Interviewer: The target is the sulfurtransferase-like selenium metabolism protein YedF from a candidate division TA06 bacterium, possibly just one domain: MVLGLFTRRSGEWRAERMNVGNVVFLNKDRIGHGEDELGKILMKAFLTNVLAVEPLPTHIAFMNSGVKLTVSGSEVLDILKEMEKKNVGLLVCGTCLDYFGIKDKLGVGKVSNQNEIVKTFIAASKVITV

The starting binder is a nanobody: QVQLQESGGGLVQAGGSLRLSCAASGNTFSIGTMGWYRQAPGKERELVASIARAGAANYADSVKGRFTISRDNAKNTVYLQMNSLKPEDTAVYYCAARDFYNGGGRYYEEDYYPYWGQGTQVTVSS

Here is the predicted structure of the unmutated complex.
């Protein structure tokens, strides 16, 4: 099916893609390869600054050990709750929560699936991962 | 399709021990949480213990400190070590499992187990 929006910009025609804006993808609970303690410090600093810098992403998706950021006891839980209050969609991989046995501890966001997350990535203007 | 086979049930004196095993076969790549349920005559089936793929375990209050669940993911096998057995532990014990595959994009609800073994009898005598 050919469905698209065409807009004129600077004298040119181009297809306007439906998008969700910018999406942050977190597939681990710490940033980088190296020191685990530093990686956790950096993850908290990163999310603090995602909240502070405009524009906010439309979504944050969590997979693998990244889902641990969304459960009770997480050092970034309050930051993520603040993002949720500002309408950032928090998509938490259900398979991953089940793998770790922590679905009952979910403190923020909604349980999501691969279909929803993949659709969100495809629609995004860009996907940022650290 | 996943098939579950229990073993290790039997007759034991109060205070004794048994170890149950449950081996999964078939399409085991995506097996997630496995667990043990039991059903005594005239009672509803109840959760005894469950264990996530990564090893997090949960226990019914009635068995905490006496029973230990463990799993060997390479063998797709879950174990229930039952110590300090009491007559009230007498029941048919069922192995249960669910997988991570969400059936055409669906995620299975927590506590839903589509796969069950046939059960093994545990009888604890005074």
């Amino acid at each position: 099916m050919v469905l698209g929006l065409f807009t004129r910009r600077s004298g040119e025609w181009r297809a306007e893609r439906m998008n969700v804006g910018n999406v942050v993808f977190l597939n681990k609970d710490r940033i980088g390869h190296g020191e685990d303690e530093l990686g956790k410090i950096l993850m908290k600093a990163f999310l603090t600054n995602v909240l502070a810098v405009e524009p906010l992403p439309t979504h944050i998706a969590f997979m693998n050990s990244g889902v641990k950021l969304t459960v009770s006891g997480s050092e970034v839980l309050d930051i993520l709750k603040e993002m949720e209050k500002k309408n950032v969609g928090l998509l938490v991989c259900g398979t991953c929560l089940d793998y770790f046995g922590i679905k009952d501890k979910l403190g923020v966001g909604k349980v999501s699936n691969q279909n929803e997350i993949v659709k969100t990535f495809i629609a995004a203007s860009k996907v940022i991962t650290v | 399709q996943v098939q579950l086979q229990e073993s290790g049930g039997g007759l034991v004196q109060a205070g004794g021990s048994l170890r149950l095993s449950c081996a999964a076969s078939g399409n085991t790549f995506s097996i997630g949480t496995m667990g043990w349920y039991r059903q005594a005559p005239g009672k509803e089936r109840e959760l005894v213990a469950s264990i996530a793929r990564a090893g997090a375990a949960n226990y019914a209050d009635s068995v905490k400190g006496r029973f230990t669940i463990s799993r060997d993911n390479a063998k797709n096998t879950v174990y229930l070590q039952m110590n300090s057995l009491k007559p009230e532990d007498t029941a048919v014990y069922y192995c249960a499992a669910r997988d991570f595959y969400n059936g055409g994009g669906r995620y299975y609800e927590e506590d839903y187990y589509p796969y069950w073994g046939q059960g093994t009898q545990v009888t604890v005598s005074s």

Where does it sit?

Designer: Against a helical patch. Numbering sequentially along each chain, CDR2 residue Arg53 rests on the target's Tyr99, while binder Ala54 makes a backbone hydrogen bond with that tyrosine and packs against it and target Phe100. In CDR3, Arg98 forms a salt bridge with the target's Asp98, which binder Tyr107 also contacts, and the binder's own Phe100 lies against target Thr95 and Tyr99. All structures and binding effects here are computed estimates that await experimental testing.

Interviewer: What does Y101P/N102S do in CDR3?

Designer: It is predicted to boost binding, and this design becomes the parent. Neither old residue holds a steady contact. Pro101 only grazes the target's Thr95, but Ser102 hydrogen-bonds to it through the backbone and also bonds to target Asp98. The pose shifts, sacrificing the Arg98 salt bridge, while binder Gly103, Gly105 and Arg106 gain hydrogen bonds with the target's Lys103. Proline may stiffen the loop while serine anchors it, though their contributions cannot be separated.

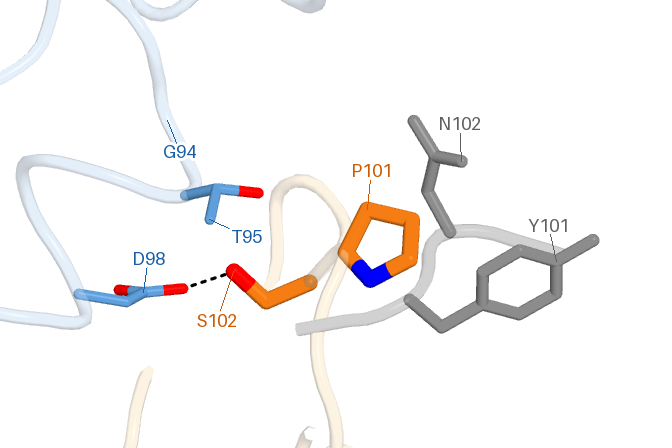
Y101P/N102S near target Thr95 and Asp98, with the old binder overlaid on the new pose, old side chains gray, new ones orange and target residues blue. Dashes in these pictures mark polar contacts in a single prediction; some don't hold up in repeat predictions, and the text doesn't count them.

Interviewer: And R53F/F100V/G103E?

Designer: Predicted affinity decreases sharply, and no reliable pose emerges. In the parent, Arg53 and Phe100 both press on the target's Tyr99, and Gly103 bonds to its Lys103. Valine probably covers too little of the surface that phenylalanine fills, but any of the three could be responsible.

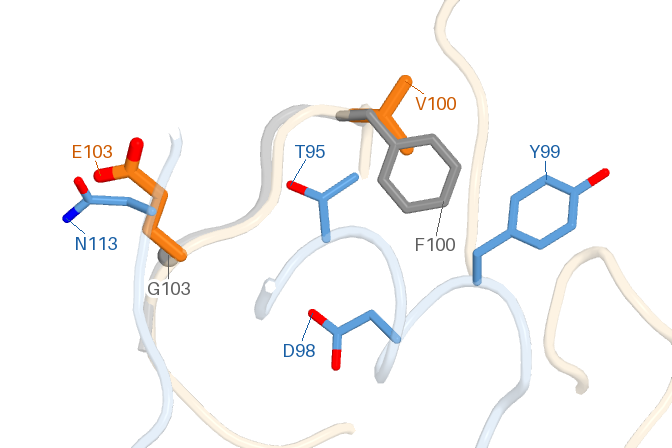
F100V and G103E beside target Thr95, Asp98 and Tyr99.

Interviewer: How does S102H/R106W/Y108N fare?

Designer: It underperforms in silico. His102 lacks serine's hydrogen bonds. Trp106 still leans on the target's Lys103 but gives up arginine's bond to that backbone and its salt bridge with target Asp104. Position 108 makes only glancing contact either way. The shifted pose recovers the Arg98 salt bridge, apparently too little compensation.

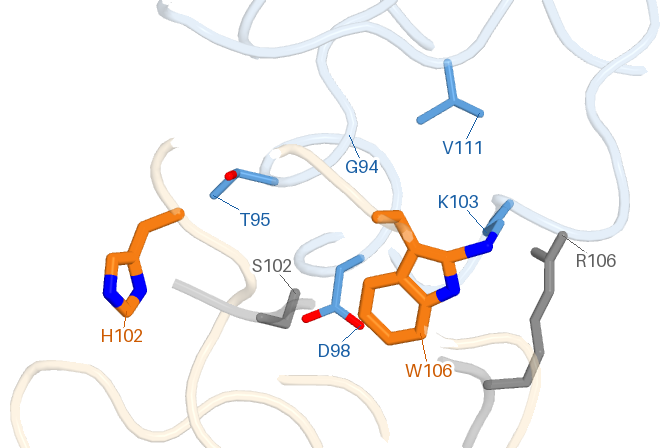
S102H and R106W with target Thr95, Asp98 and Lys103.

Interviewer: What about T33E/S102A/Y107R?

Designer: A large predicted loss. Ala102 still packs against the target's Asp98, but serine's hydrogen bonds disappear, as do the loop's bonds to target Lys103. Positions 33 and 107 lose their faint contacts. Glu33, in CDR1, also brings a negative charge near Asp98, which may be unfavorable.

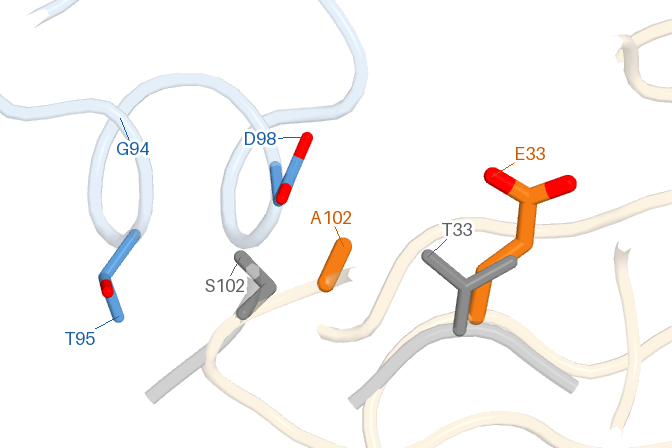
T33E and S102A near target Thr95 and Asp98.

Interviewer: Next is A54F/S102K.

Designer: That is predicted to diminish binding greatly, leaving no dependable pose. Both substitutions put large side chains where small ones sit close to the target, Ala54 against its Tyr99 and Phe100, and Ser102 against its Asp98. Crowding is a plausible cause, even though lysine complements aspartate in charge.

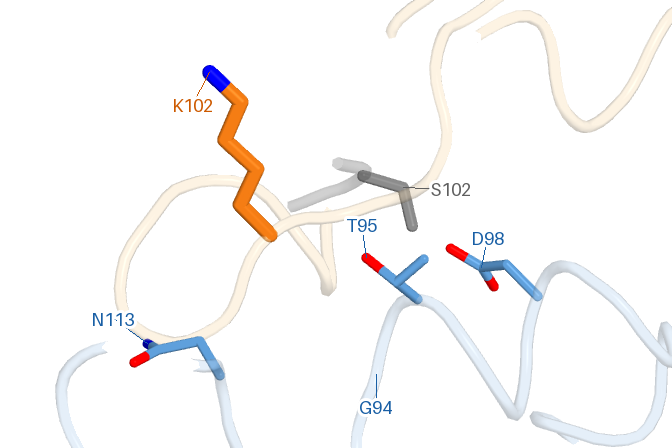
S102K with target Thr95, Asp98 and Asn113.

Interviewer: What happens with P101A/S102A/Y112Q?

Designer: Predicted affinity decreases. Ala101 gains backbone hydrogen bonds to the target, and the Arg98 salt bridge returns. However, positions 102 and 112 both lose their hydrogen bonds to target Asp98, and binder Gly105 and Arg106 release target Lys103. The new bonds seem not to replace those anchors.

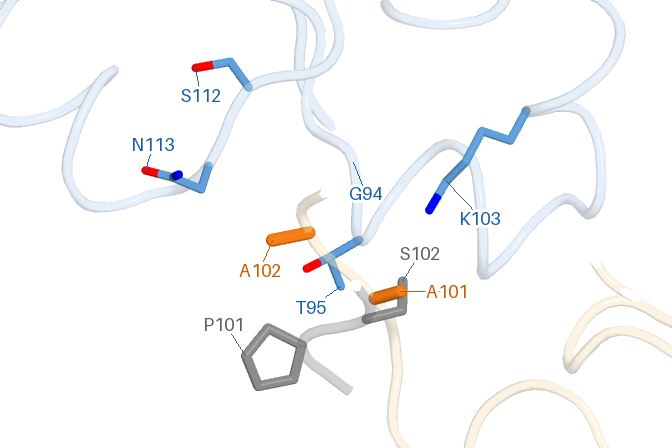
P101A and S102A near target Thr95, Lys103 and Asn113.

Interviewer: And R53L/S102Y/Y107R?

Designer: It underperforms badly in silico. Leu53 keeps the packing on the target's Tyr99, but Tyr102 merely brushes its Asp98, and Arg107 finds no steady partner. The binder shifts, losing glycine backbone bonds to target Lys103 and bringing its Glu110 near target Asp104, where like charges probably repel.

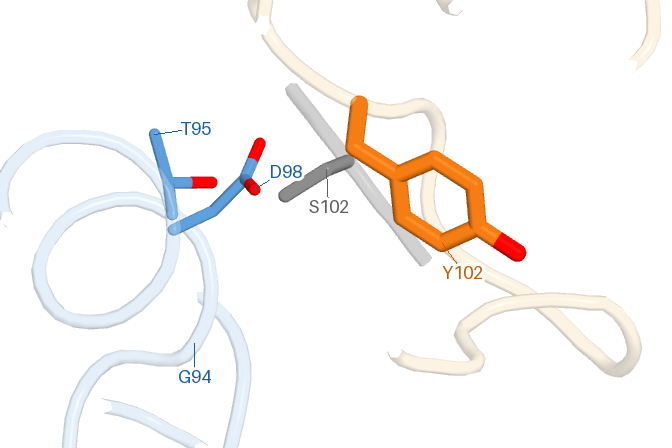
S102Y beside target Gly94, Thr95 and Asp98.

Interviewer: How about A52N/F100K/S102K?

Designer: Another large predicted loss, with no trustworthy pose to inspect. Ala52 lies just against the target stretch from Asp98 to Gly101, so asparagine may not fit. The lysines remove the binder's Phe100 ring and Ser102 hydroxyl, both of which engage target Asp98 in the parent.

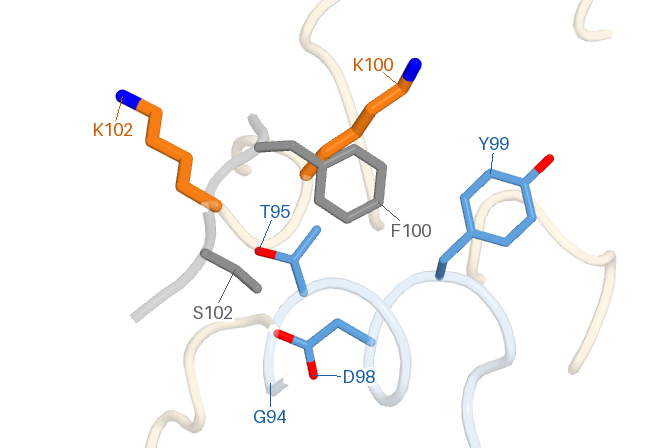
F100K and S102K with target Thr95, Asp98 and Tyr99.

Interviewer: What comes of A52T/S102N?

Designer: Predicted affinity decreases steeply, and again the pose is uncertain. Branched threonine may crowd the target surface that Ala52 skims. Asn102 restores the starting residue, which originally has no steady contact, in place of serine's bonds to target Thr95 and Asp98.

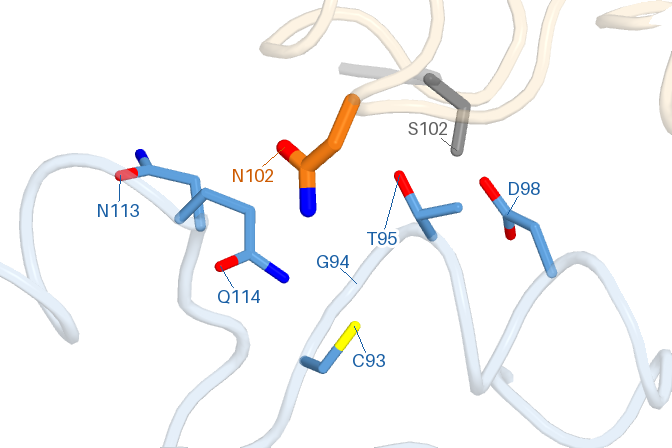
S102N near target Thr95, Asp98 and Asn113.

Interviewer: What does R98A/G103S/R106Y do?

Designer: It outperforms the parent in silico and takes its place. Arg98 has no steady contact by now, nor does its replacement. Ser103 drops glycine's backbone bond to the target's Lys103. Tyr106 exchanges arginine's hydrogen bond and salt bridge for packing on target Lys103 and Asp104. A ring lying across those side chains may suit this spot, though the contacts alone don't explain the gain.

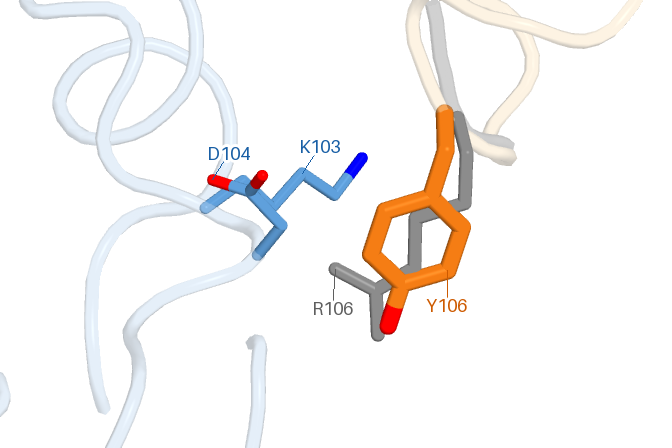
R106Y against target Lys103 and Asp104.

Interviewer: And R53L/A54T/F100G?

Designer: This is predicted to diminish binding severely, and the model cannot place the binder reliably. All three original residues pack on the target's Tyr99. Glycine removes a whole ring from that cluster, and threonine may disturb the close backbone pairing at position 54.

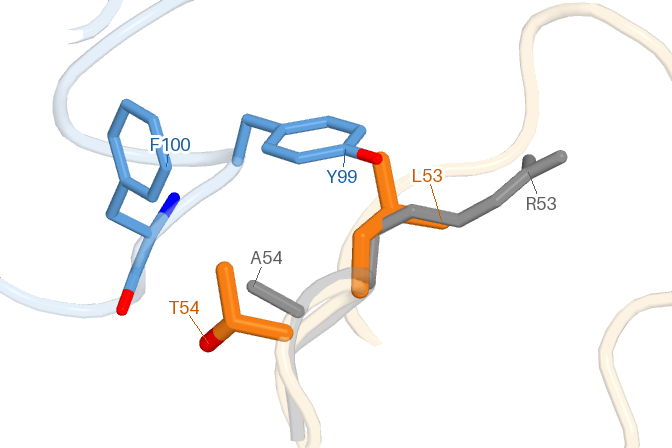
R53L and A54T beside target Tyr99 and Phe100.

Interviewer: How does I31L/T33G/G105S compare?

Designer: It gives a predicted gain and is carried forward as the parent. In CDR1, position 31 has no steady contact before or after, and Gly33 loses threonine's light touch on target Asp98. Ser105 preserves the backbone bond to target Lys103. Elsewhere, binder Tyr107 now packs on the target's Gly101, and Tyr108 hydrogen-bonds to its Asp104. The benefit may be indirect, through how CDR3 settles.

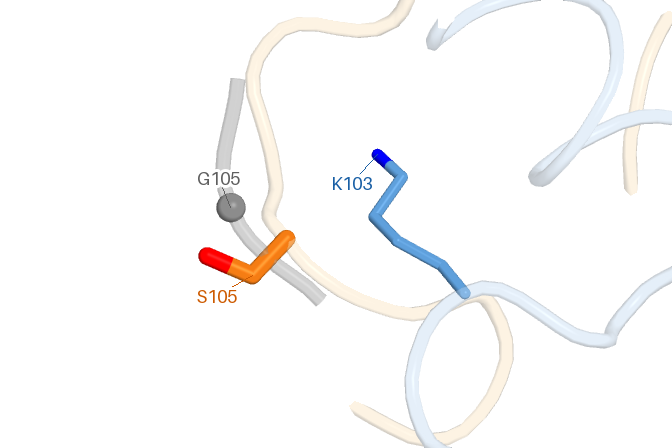
G105S next to target Lys103.

Interviewer: What about F100Y/Y108H/Y112F?

Designer: Predicted affinity decreases markedly. All three rings keep their packing, but His108 loses the hydrogen bond to the target's Asp104, and Phe112 the one to its Asp98. That suggests the tyrosine hydroxyls matter as donors to these carboxylates, although an effect of Tyr100 cannot be excluded.

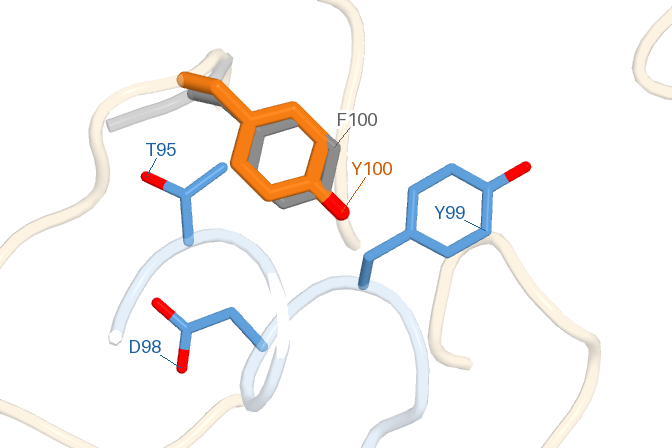
F100Y with target Thr95, Asp98 and Tyr99.

Interviewer: And A56G/D99Q/P101Y?

Designer: A large predicted loss, without a credible pose. In the parent, Ala56 skims the target's Phe100 and Gly101, Pro101 skims its Thr95, and Asp99 has no steady partner. Such light contacts explain little, so altered loop shape is one possibility.

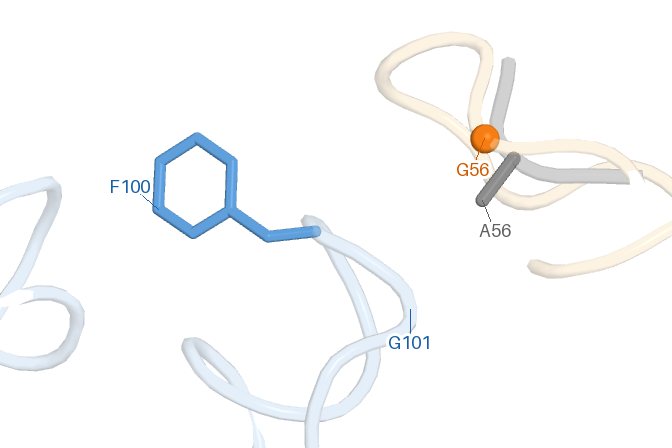
A56G near target Phe100 and Gly101.

Interviewer: What happens with A52G/P101Y/S105A?

Designer: It underperforms heavily in silico, also with no settled pose. Gly52 removes a methyl group beside the target's Tyr99, while Ser105 bonds to target Lys103 through its backbone, which alanine could in principle do too. P101Y recurs here, hinting that proline supports the loop's shape without proving it.

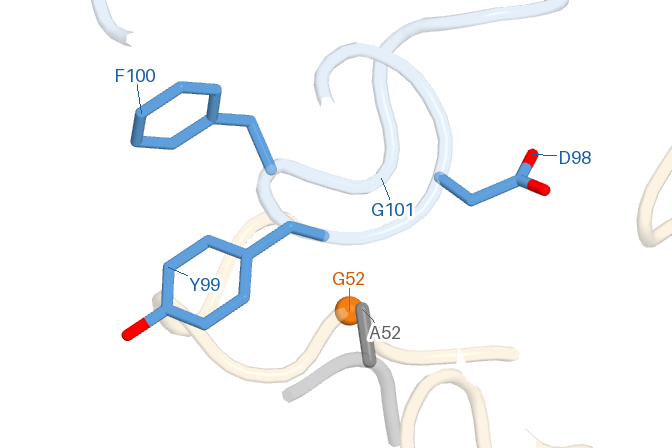
A52G beside target Asp98, Tyr99, Phe100 and Gly101.

Interviewer: How does F100Y/S102T fare?

Designer: It is predicted to diminish binding. Tyr100 keeps its packing and adds hydrogen bonds to the target's Asp98 and Tyr99 backbone. Yet Thr102, despite having a hydroxyl, loses serine's bond to Asp98. Its extra methyl may prevent the necessary geometry.

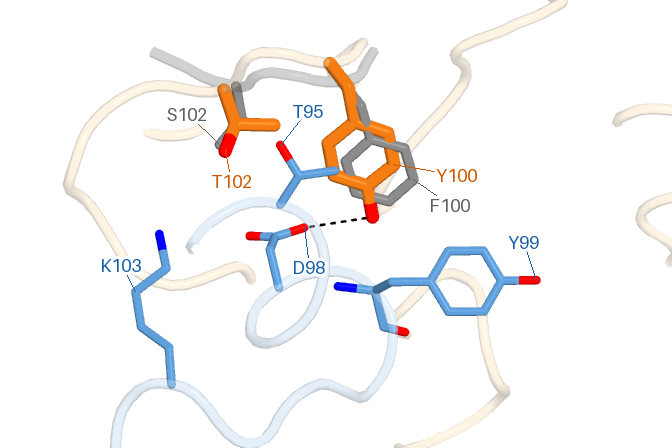
F100Y and S102T with target Thr95, Asp98 and Tyr99.

Interviewer: And P101A/S102A/Y107S?

Designer: The predicted loss is large. None of the new residues holds a steady contact, so Ser102's bond to target Asp98 and Tyr107's packing on target Gly101 both vanish. The pose shifts, and binder Ser105 lets go of target Lys103.

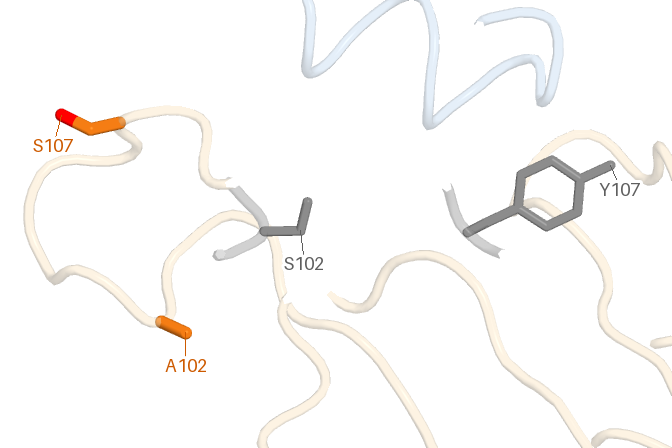
S102A and Y107S, with no target residue close enough to be drawn.

Interviewer: What does P101F/S102G/Y106H do?

Designer: Predicted affinity decreases substantially. Phe101 grazes the target's Thr95 as proline does, and His106 retains the packing on its Lys103 and Asp104. But Gly102 has no side chain to bond with target Asp98, and the Ser105 backbone bond also disappears. Replacing proline and introducing glycine may loosen the loop.

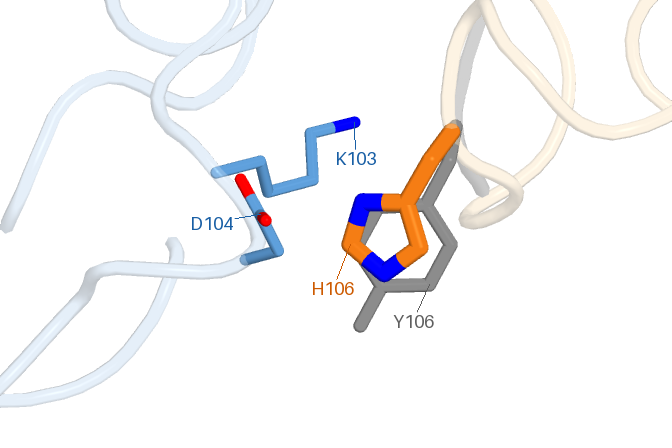
Y106H against target Lys103 and Asp104.

Interviewer: Which design comes out best overall?

Designer: The one combining Y101P/N102S, R98A/G103S/R106Y and I31L/T33G/G105S. It far outperforms the starting nanobody in silico, with a confidently modelled interface: QVQLQESGGGLVQAGGSLRLSCAASGNTFSLGGMGWYRQAPGKERELVASIARAGAANYADSVKGRFTISRDNAKNTVYLQMNSLKPEDTAVYYCAAADFPSSGSYYYEEDYYPYWGQGTQVTVSS

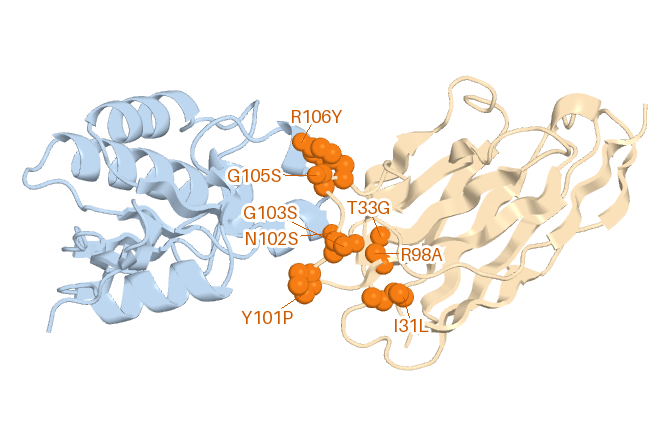
The final complex, with the target pale blue, the binder pale orange and side chains differing from the start as orange spheres.

Interviewer: So what does this target want from a binder?

Designer: The predictions favor close packing around its Tyr99 and hydrogen bonds to its two aspartates. Binder Arg53, Ala54 and Phe100 provide that packing, with small residues retained at 52 and 54 and a ring at 100. Ser102 and Tyr112 donate hydrogen bonds to target Asp98, and Tyr108 to target Asp104. Binder Tyr106 covers the target's Lys103 and Asp104, Tyr107 rests on its Gly101, and the Ser105 backbone holds Lys103, perhaps helped by Pro101 shaping the loop.

The predictions disfavor bulk at binder positions 52 and 54, losing the ring at 100, removing the hydroxyls at 108 and 112, and replacing Ser102, even with threonine. Salt bridges appear dispensable, since the best design does without those made earlier by Arg98 and Arg106. Because the substitutions come in groups, these preferences are inferences rather than isolated effects.